# Replacements in a minibinder modelled against a bacterial YbaK domain protein

The target was a bacterial YbaK/aminoacyl-tRNA synthetase-associated domain-containing protein.

Target sequence: MTYHPVVNKIISLLKENHIEFETFEHEPVRTSQEAARVRTGYSLKQGAKALIVRAKFNSQDKKFLMVVVPGDKRFDNQKLKNLLKVKDLRFATEDEVGKITDGVQLGGVPPFGNLFNLEVYTDKGLFDQEKIIFNAGDKRFSIGMNSSNYKKIVKPNIDLISQD

Starting binder sequence: QKDLTKEELRDAAQALAQGDLSYDEAIRRYDELMDAAERAKAAASGEEAEEYERLIIFMEGVFARVMQDRYFLAFFENQ

Predicted complex (target, then binder):
């Protein structure tokens, strides 16, 4: 089974930095219950959901960025707009995600925006979890790792950006 | 080529919550609705412009909720 090349890029990055991690190979999941079964030892709130959004600063200044929130939370659109001082935020289309990530599917996008030249904004609450888990570039492949090591290697902008 | 009324914009945005469109269709529809609302706001003044601003904030909230549910459901994306 061949996974998207981003999977190996992430594994190599972690190994090069001597970061311990766990790998889970599974079928694509449809529910949080299915996710818990295939990601043994991890809860929904330990999930790191990576969303790609388009920020519009003005009619001529638009860019994509990555938002990462805990698996049991939704990002707060208004909090993020206020933080970024943007006119509009919307989700990237599937086609836009594919172009940005060279073919990674929605739901497979890893919280490693640095690999896609995207600024990363991560909800502070993610770091309440000692370990986090995410799809690592393919819906069939998950990586679990220490959240502090994620912070060190990705260096996201951390703020309160999830809904209460 | 009629512009949508405030009521039509509100109804159209709420229709996104019903979930009939594909992920990309919903985003394109949202862009159309937001463009229409912004044009109407720009053509309005005073209290009417403020009414459009409140409508835009409402529409953004509906869309953000719908798309996060649909984006999370992308784990469930039916191929």
């Amino acid at each position: 089974m061949t996974y998207h090349p981003v999977v190996n890029k992430i594994i190599s990055l972690l190994k090069e930095n001597h970061i311990e991690f766990e790998t889970f190979e599974h079928e694509p999941v449809r529910t949080s219950q299915e996710a818990a079964r295939v990601r043994t030892g991890y809860s929904l709130k330990q999930g790191a959901k990576a969303l790609i959004v388009r920020a519009k600063f003005n009619s001529q200044d638009k860019k994509f960025l990555m938002v990462v929130v805990p698996g049991d939370k939704r990002f707060d659109n208004q909090k993020l707009k206020n933080l970024l001082k943007v006119k509009d935020l919307r989700f990237a289309t599937e086609d836009e995600v594919g172009k940005i990530t060279d073919g990674v599917q929605l739901g497979g996008v890893p919280p490693f925006g640095n690999l896609f030249n995207l600024e990363v904004y991560t909800d502070k609450g993610l770091f309440d979890q000692e370990k986090i888990i995410f799809n690592a570039g393919d819906k069939r492949f998950s990586i679990g790792m220490n959240s502090s090591n994620y912070k060190k290697i990705v260096k996201p902008n951390i703020d309160l950006i999830s809904q209460d | 080529q009629k512009d949508l009324t405030k009521e039509e914009l509100r109804d159209a945005a709420q229709a996104l919550a019903q979930g009939d469109l594909s992920y990309d269709e919903a985003i394109r529809r949202y862009d159309e609705l937001m463009d229409a609302a912004e044009r109407a706001k720009a053509a309005a003044s005073g209290e009417e412009a403020e009414e459009y601003e409140r409508l835009i904030i409402f529409m953004e909230g509906v869309f953000a909720r719908v798309m996060q549910d649909r984006y999370f459901l992308a784990f469930f994306e039916n191929q």

All structures and binding outcomes below were computed, and none was measured.

## Variant 1

The binder was changed from F to R at position 75, in helix 3, where the ring had rested on target G107. The variant was predicted to bind better and became the best design so far.

R75 made no lasting target contact, so it offered no direct explanation. Elsewhere, binder D24 gained a hydrogen bond to the backbone of target D95, and packing on target R90 passed from binder F63 to D31.

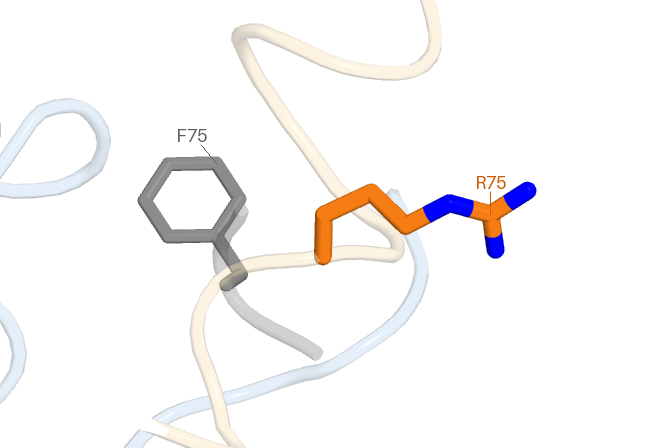
F to R at position 75, with the old binder laid onto the new pose; close-ups show old side chains in gray, new ones in orange and target residues in blue, though none is near enough here. Throughout, dashed lines are the polar contacts of just the one model drawn; the discussion ignores those that don't recur across predictions.

## Variant 2

Two replacements were combined: M to W at position 34 (helix 2) and A to W at position 64 (helix 3). M34 had grazed target D88, and A64 had touched target N77. The pair was predicted to stabilize the complex and was kept.

W34 packed against target K56, K87 and D88, hydrogen bonding to the last. W64 reached target L51, F75, N77, L80, L89 and F91 and bonded to the L89 backbone. The large rings probably covered surface left unfilled before, although their separate contributions were unresolved.

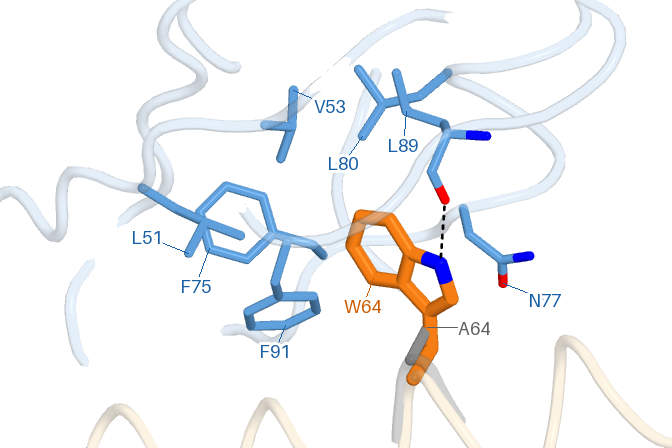
A to W at position 64, with target L51, F75, N77, L80, L89 and F91.

## Variant 3

Helix 3 received Q to S at position 68 and F to E at position 72. Q68 had contacted target R74, F75 and F91, with a hydrogen bond to the F75 backbone; F72 had lain against target K49 and F75. Better binding was predicted, and both replacements were carried forward.

S68 scarcely reached the target, while E72 formed a salt bridge with target K49. Charge pairing, relief of crowding or both may have outweighed the lost contacts.

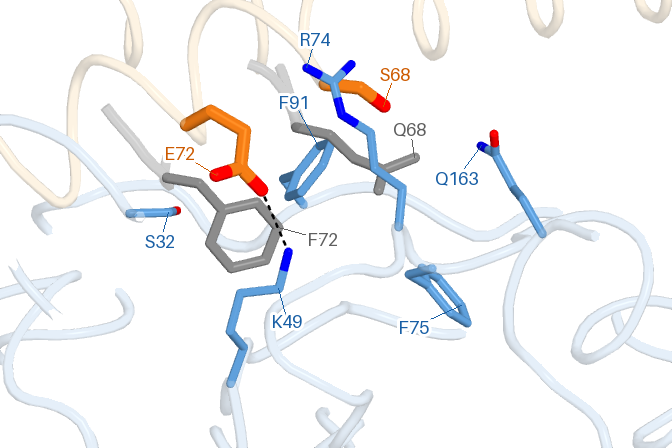
Q to S at position 68 and F to E at position 72, with target K49, R74, F75 and F91.

## Variant 4

The replacements were Y to W at position 30 (helix 2) and Y to V at position 71 (helix 3). Y30 had bonded to target D88 and packed on it and R90. Y71 had bonded to the backbone of target A50 and touched L51, F91 and L106. Predicted binding was essentially unchanged, and neither was adopted.

W30 preserved the hydrogen bond and the R90 contact, whereas V71 retained only target F91. The wider reach of Y71 thus appeared dispensable, unless other changes compensated.

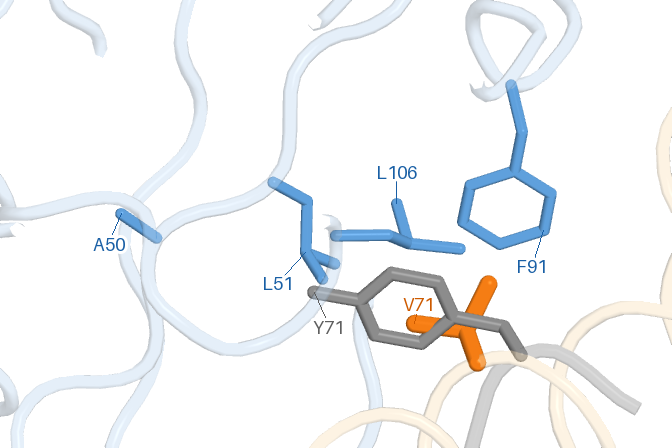
Y to V at position 71, with target A50, L51, F91 and L106.

## Variant 5

Two helix 3 acids became amides: E to Q at position 60 and D to N at position 69. They had formed salt bridges with target K81 and R74, respectively, with E60 also near the like-charged target D88. This variant was predicted to bind worse than the best design so far and was dropped.

Hydrogen bonds replaced both bridges, and Q60 also bonded to target D88 and the K87 backbone. Neutral groups probably suited these basic partners less well, though binder F63 also lost its packing on target R90 and F91.

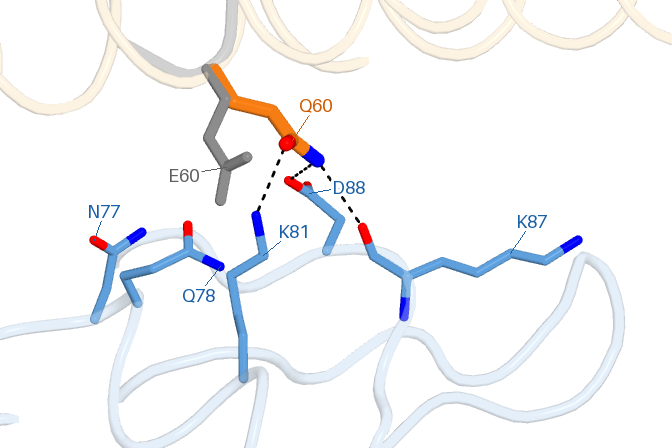
E to Q at position 60, with target Q78, K81, K87 and D88.

## Variant 6

I to L at position 27 (helix 2) was paired with S to L at position 68 (helix 3). I27 had packed on target R90, F91 and T93, while S68 had brushed target R74 and F91. The changes were predicted to destabilize the complex and were discarded.

L27 kept the same partners and L68 pressed more closely on its own, but binder F63 again left target R90 and F91. Bulk at position 68 may have disturbed the fit, consistent with variant 3, but an effect of L27 could not be excluded.

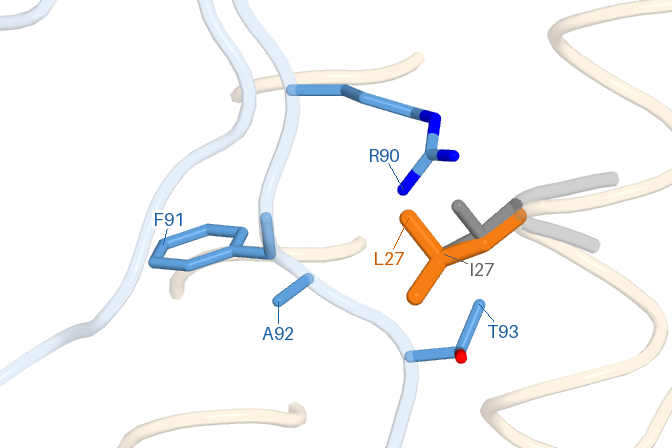
I to L at position 27, with target R90, F91, A92 and T93.

## Variant 7

This variant combined R to Y at position 28 (helix 2) with F to Y at position 63 and A to L at position 74 (both helix 3). R28 had only skimmed target T93 and D95, F63 had packed on target R90 and F91, and A74 had lightly touched target L106 and K139. Predicted to bind better, it became the best design so far.

Y28 packed on and bonded to target T93, Y63 added a hydrogen bond to the target F91 backbone, and L74 met target E94. The tyrosines plausibly helped by offering both a ring and a hydroxyl, but no replacement was tested alone.

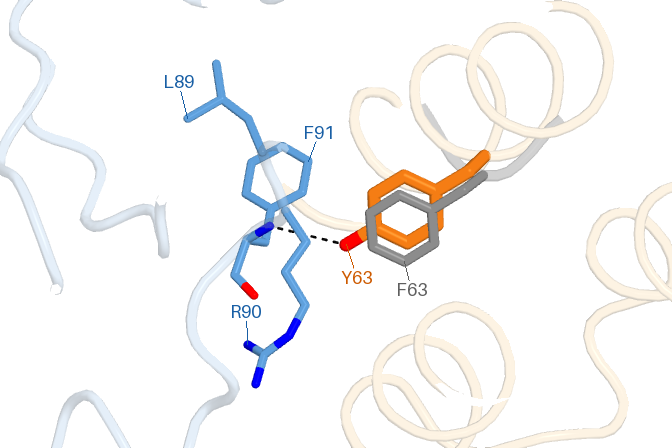
F to Y at position 63, with target L89, R90 and F91.

## Variant 8

The binder received W to Q at position 34, Y to F at position 71 and, in the terminal loop, N to E at position 78. W34 had covered target K56, K87 and D88; Y71 had bonded to the target A50 backbone, and N78 to target K139. No clear difference in binding was predicted, so the set was not retained.

Q34 bonded to target K56 and still touched D88, perhaps substituting adequately for the ring. F71 kept its hydrophobic contacts and added target K49, while E78 made only faint contact. Neither of the hydrogen bonds from binder Y71 and N78 seemed essential.

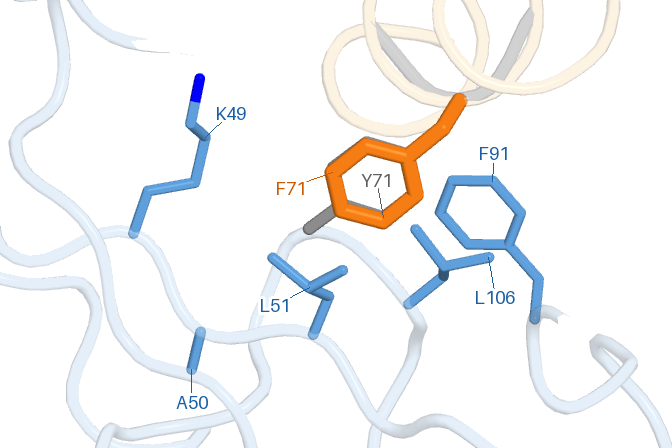
Y to F at position 71, with target K49, A50, L51, F91 and L106.

## Variant 9

Y to E at position 71 was combined with L to I at position 74 and Q to I at position 79, the binder's last residue. Y71 had contacted target A50, L51, F91 and L106, L74 had touched target E94, and Q79 had grazed target Q105. The variant was predicted to bind about equally well and was set aside.

E71 kept all but the A50 contact, again suggesting a permissive position. I74 added packing on target L106 and a backbone hydrogen bond to K139, and I79 reached target P28, without evident net benefit.

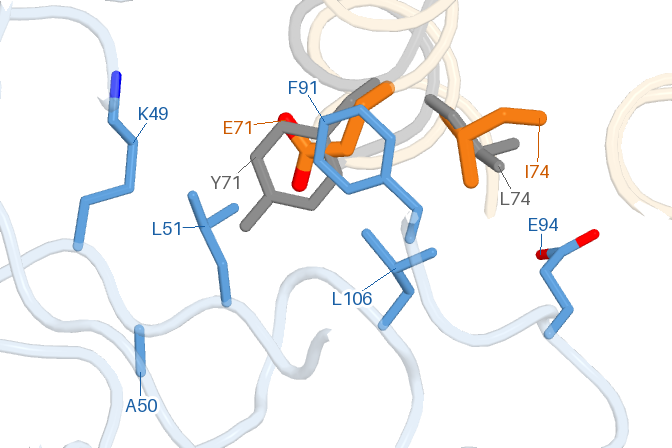
Y to E at position 71 and L to I at position 74, with target K49, A50, L51, F91, E94 and L106.

## Variant 10

Helix 3 was altered by F to S at position 58 and R to K at position 70. Neither original residue had consistently touched the target. The prediction was for worse binding, and the pair was rejected.

The new residues also stayed clear of the target, and small shifts around binder L74 and E77 did not explain the result. Losing the ring at position 58 may have weakened the binder's own packing.

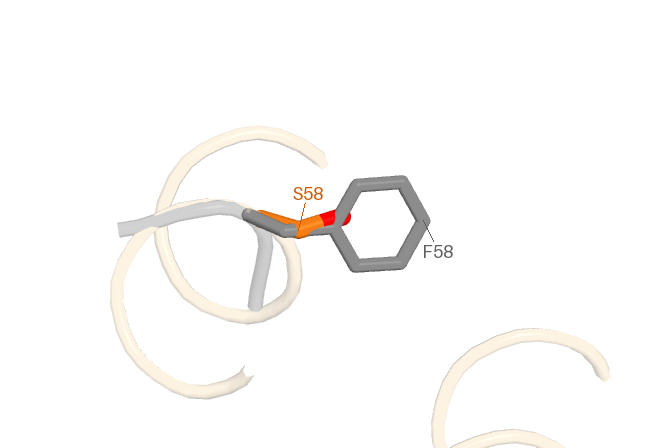
F to S at position 58, with no target residue near enough to draw.

## Variant 11

The replacements were D to S at position 31 (helix 2), Y to F at position 63 and L to I at position 74. D31 had formed salt bridges with target R54 and R90, Y63 had bonded to the target F91 backbone, and L74 had touched target E94. Together they were predicted to destabilize the complex and were not kept.

S31 lost both bridges, F63 lost the hydrogen bond, and I74 shifted toward target L106. Binder Y28 and Y30 also lost their bonds to target T93 and D88. Since I74 had been tolerated in variant 9, positions 31 and 63 were the likelier causes.

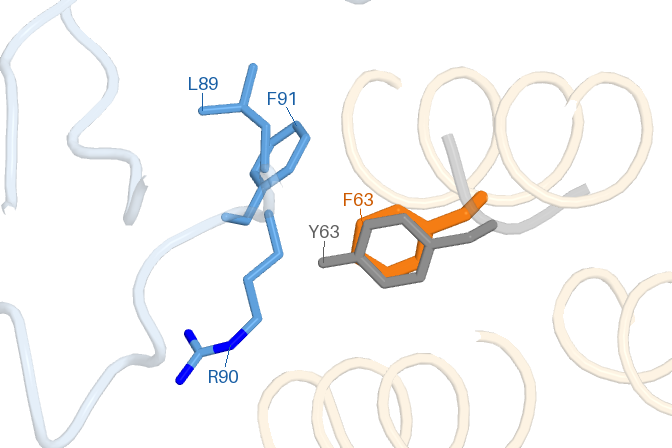
Y to F at position 63, with target L89, R90 and F91.

## Variant 12

Y to F at position 23 (helix 2) accompanied F to L at position 76 (helix 3). Y23 had packed on target E94 and L106, and F76 on the target loop from V29 to S32. Predicted binding held steady, leaving the best design so far in place.

F23 added target F91 to its partners, while L76 kept only target R30 and T31. Nonpolar packing apparently sufficed at both sites, or a gain offset a loss.

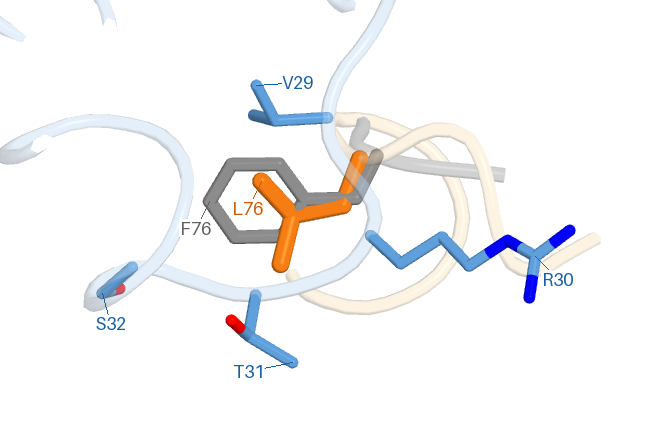
F to L at position 76, with target V29, R30, T31 and S32.

## Variant 13

This variant carried W to D at position 34 and Q to L at position 79. W34 had packed on target K56, K87 and D88 and bonded to D88; Q79 had barely reached target Q105. It was predicted to bind far worse and was discarded.

D34 gave up those contacts and placed a negative charge beside target D88, while L79 had no stable partner. Binder Y28 and Y30 lost their hydrogen bonds to the target as well. Because Q34 and I79 had been tolerated, charge repulsion was a likelier cause than loss of the ring alone.

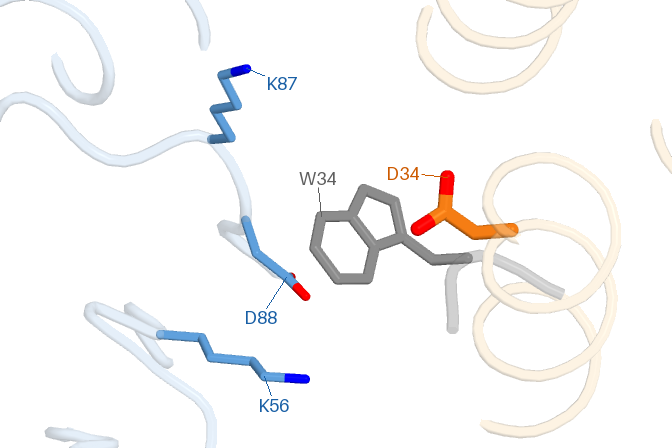
W to D at position 34, with target K56, K87 and D88.

## Variant 14

A single replacement, D to E at position 20, lengthened a binder loop residue that had no regular target contact. It was predicted neither to stabilize nor to destabilize the complex, and D20 was retained.

E20 likewise stayed off the target, as might be expected of a conservative change outside the interface.

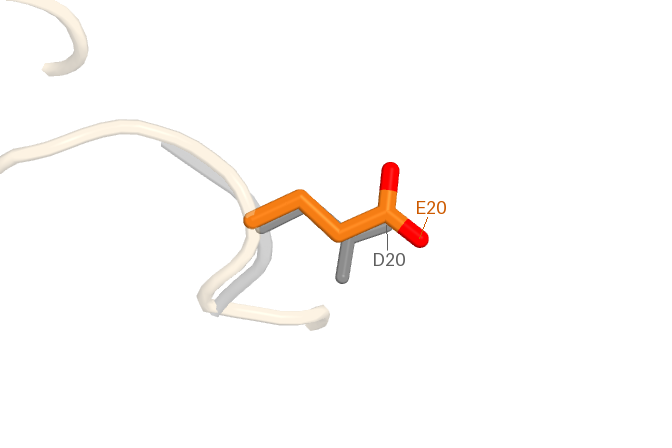
D to E at position 20, with no target residue near enough to draw.

## Variant 15

Helix 2 received Y to F at position 23 and I to T at position 27. Y23 had touched target E94 and L106, and I27 target R90, F91 and T93. Binding was predicted to be comparable, and the pair was not adopted.

T27 kept target R90 and T93, while F23 now touched only target F91, possibly covering for the contact T27 had lost.

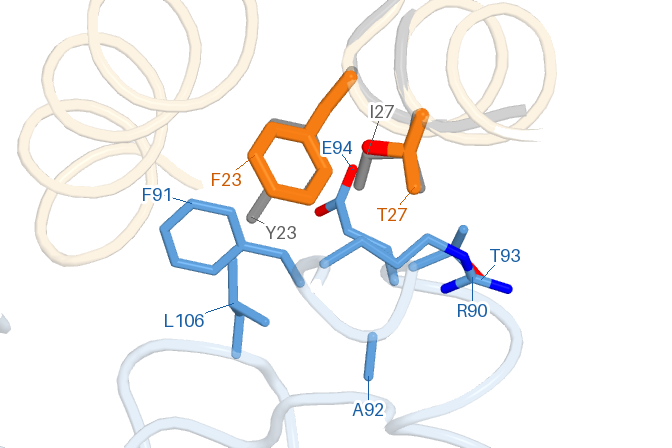
I to T at position 27 and Y to F at position 23, with target R90, F91, T93, E94 and L106.

## Final design and target preferences

The best design overall was variant 7, which included the replacements from variants 1, 2 and 3. It was predicted to bind far better than the starting design, with a confidently modelled interface.

Final binder sequence: QKDLTKEELRDAAQALAQGDLSYDEAIYRYDELWDAAERAKAAASGEEAEEYERLIIFMEGVYWRVMSDRYELLRFENQ

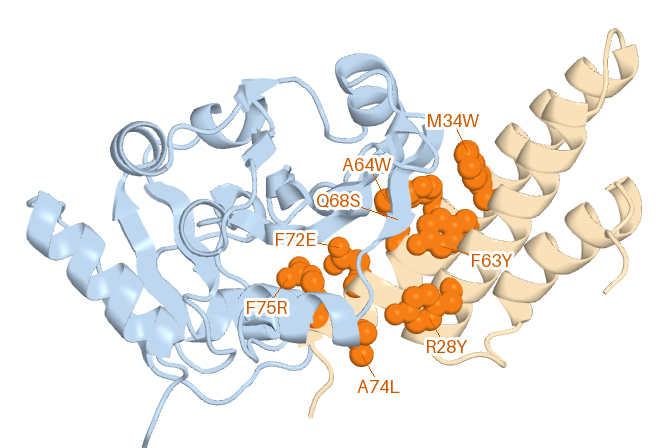
The final complex, with the target in pale blue, the binder in pale orange and side chains differing from the start as orange spheres.

The predictions favored close packing along the target stretch from D88 to T93. Binder W64 lay against target F75, L89 and F91, with I27 and M67 also packing on F91. Tyrosines at binder positions 28 and 63 added hydrogen bonds, and position 34 accepted W or Q, both neutral hydrogen bond donors.

Acids were favored opposite the target's basic residues: binder D31 facing R54 and R90, E60 facing K81, D69 facing R74, and E72 facing K49. Small S at position 68 and R at position 75 also featured in designs predicted to bind better, whereas binder positions 20, 23, 71 and 76 tolerated the replacements tried.

The predictions argued most strongly against an acid at position 34, beside target D88. They also disfavored variants that removed salt bridges, enlarged position 68 or altered the noncontacting F58 and R70. Most replacements were made in combination, so these position-level preferences remained inferences.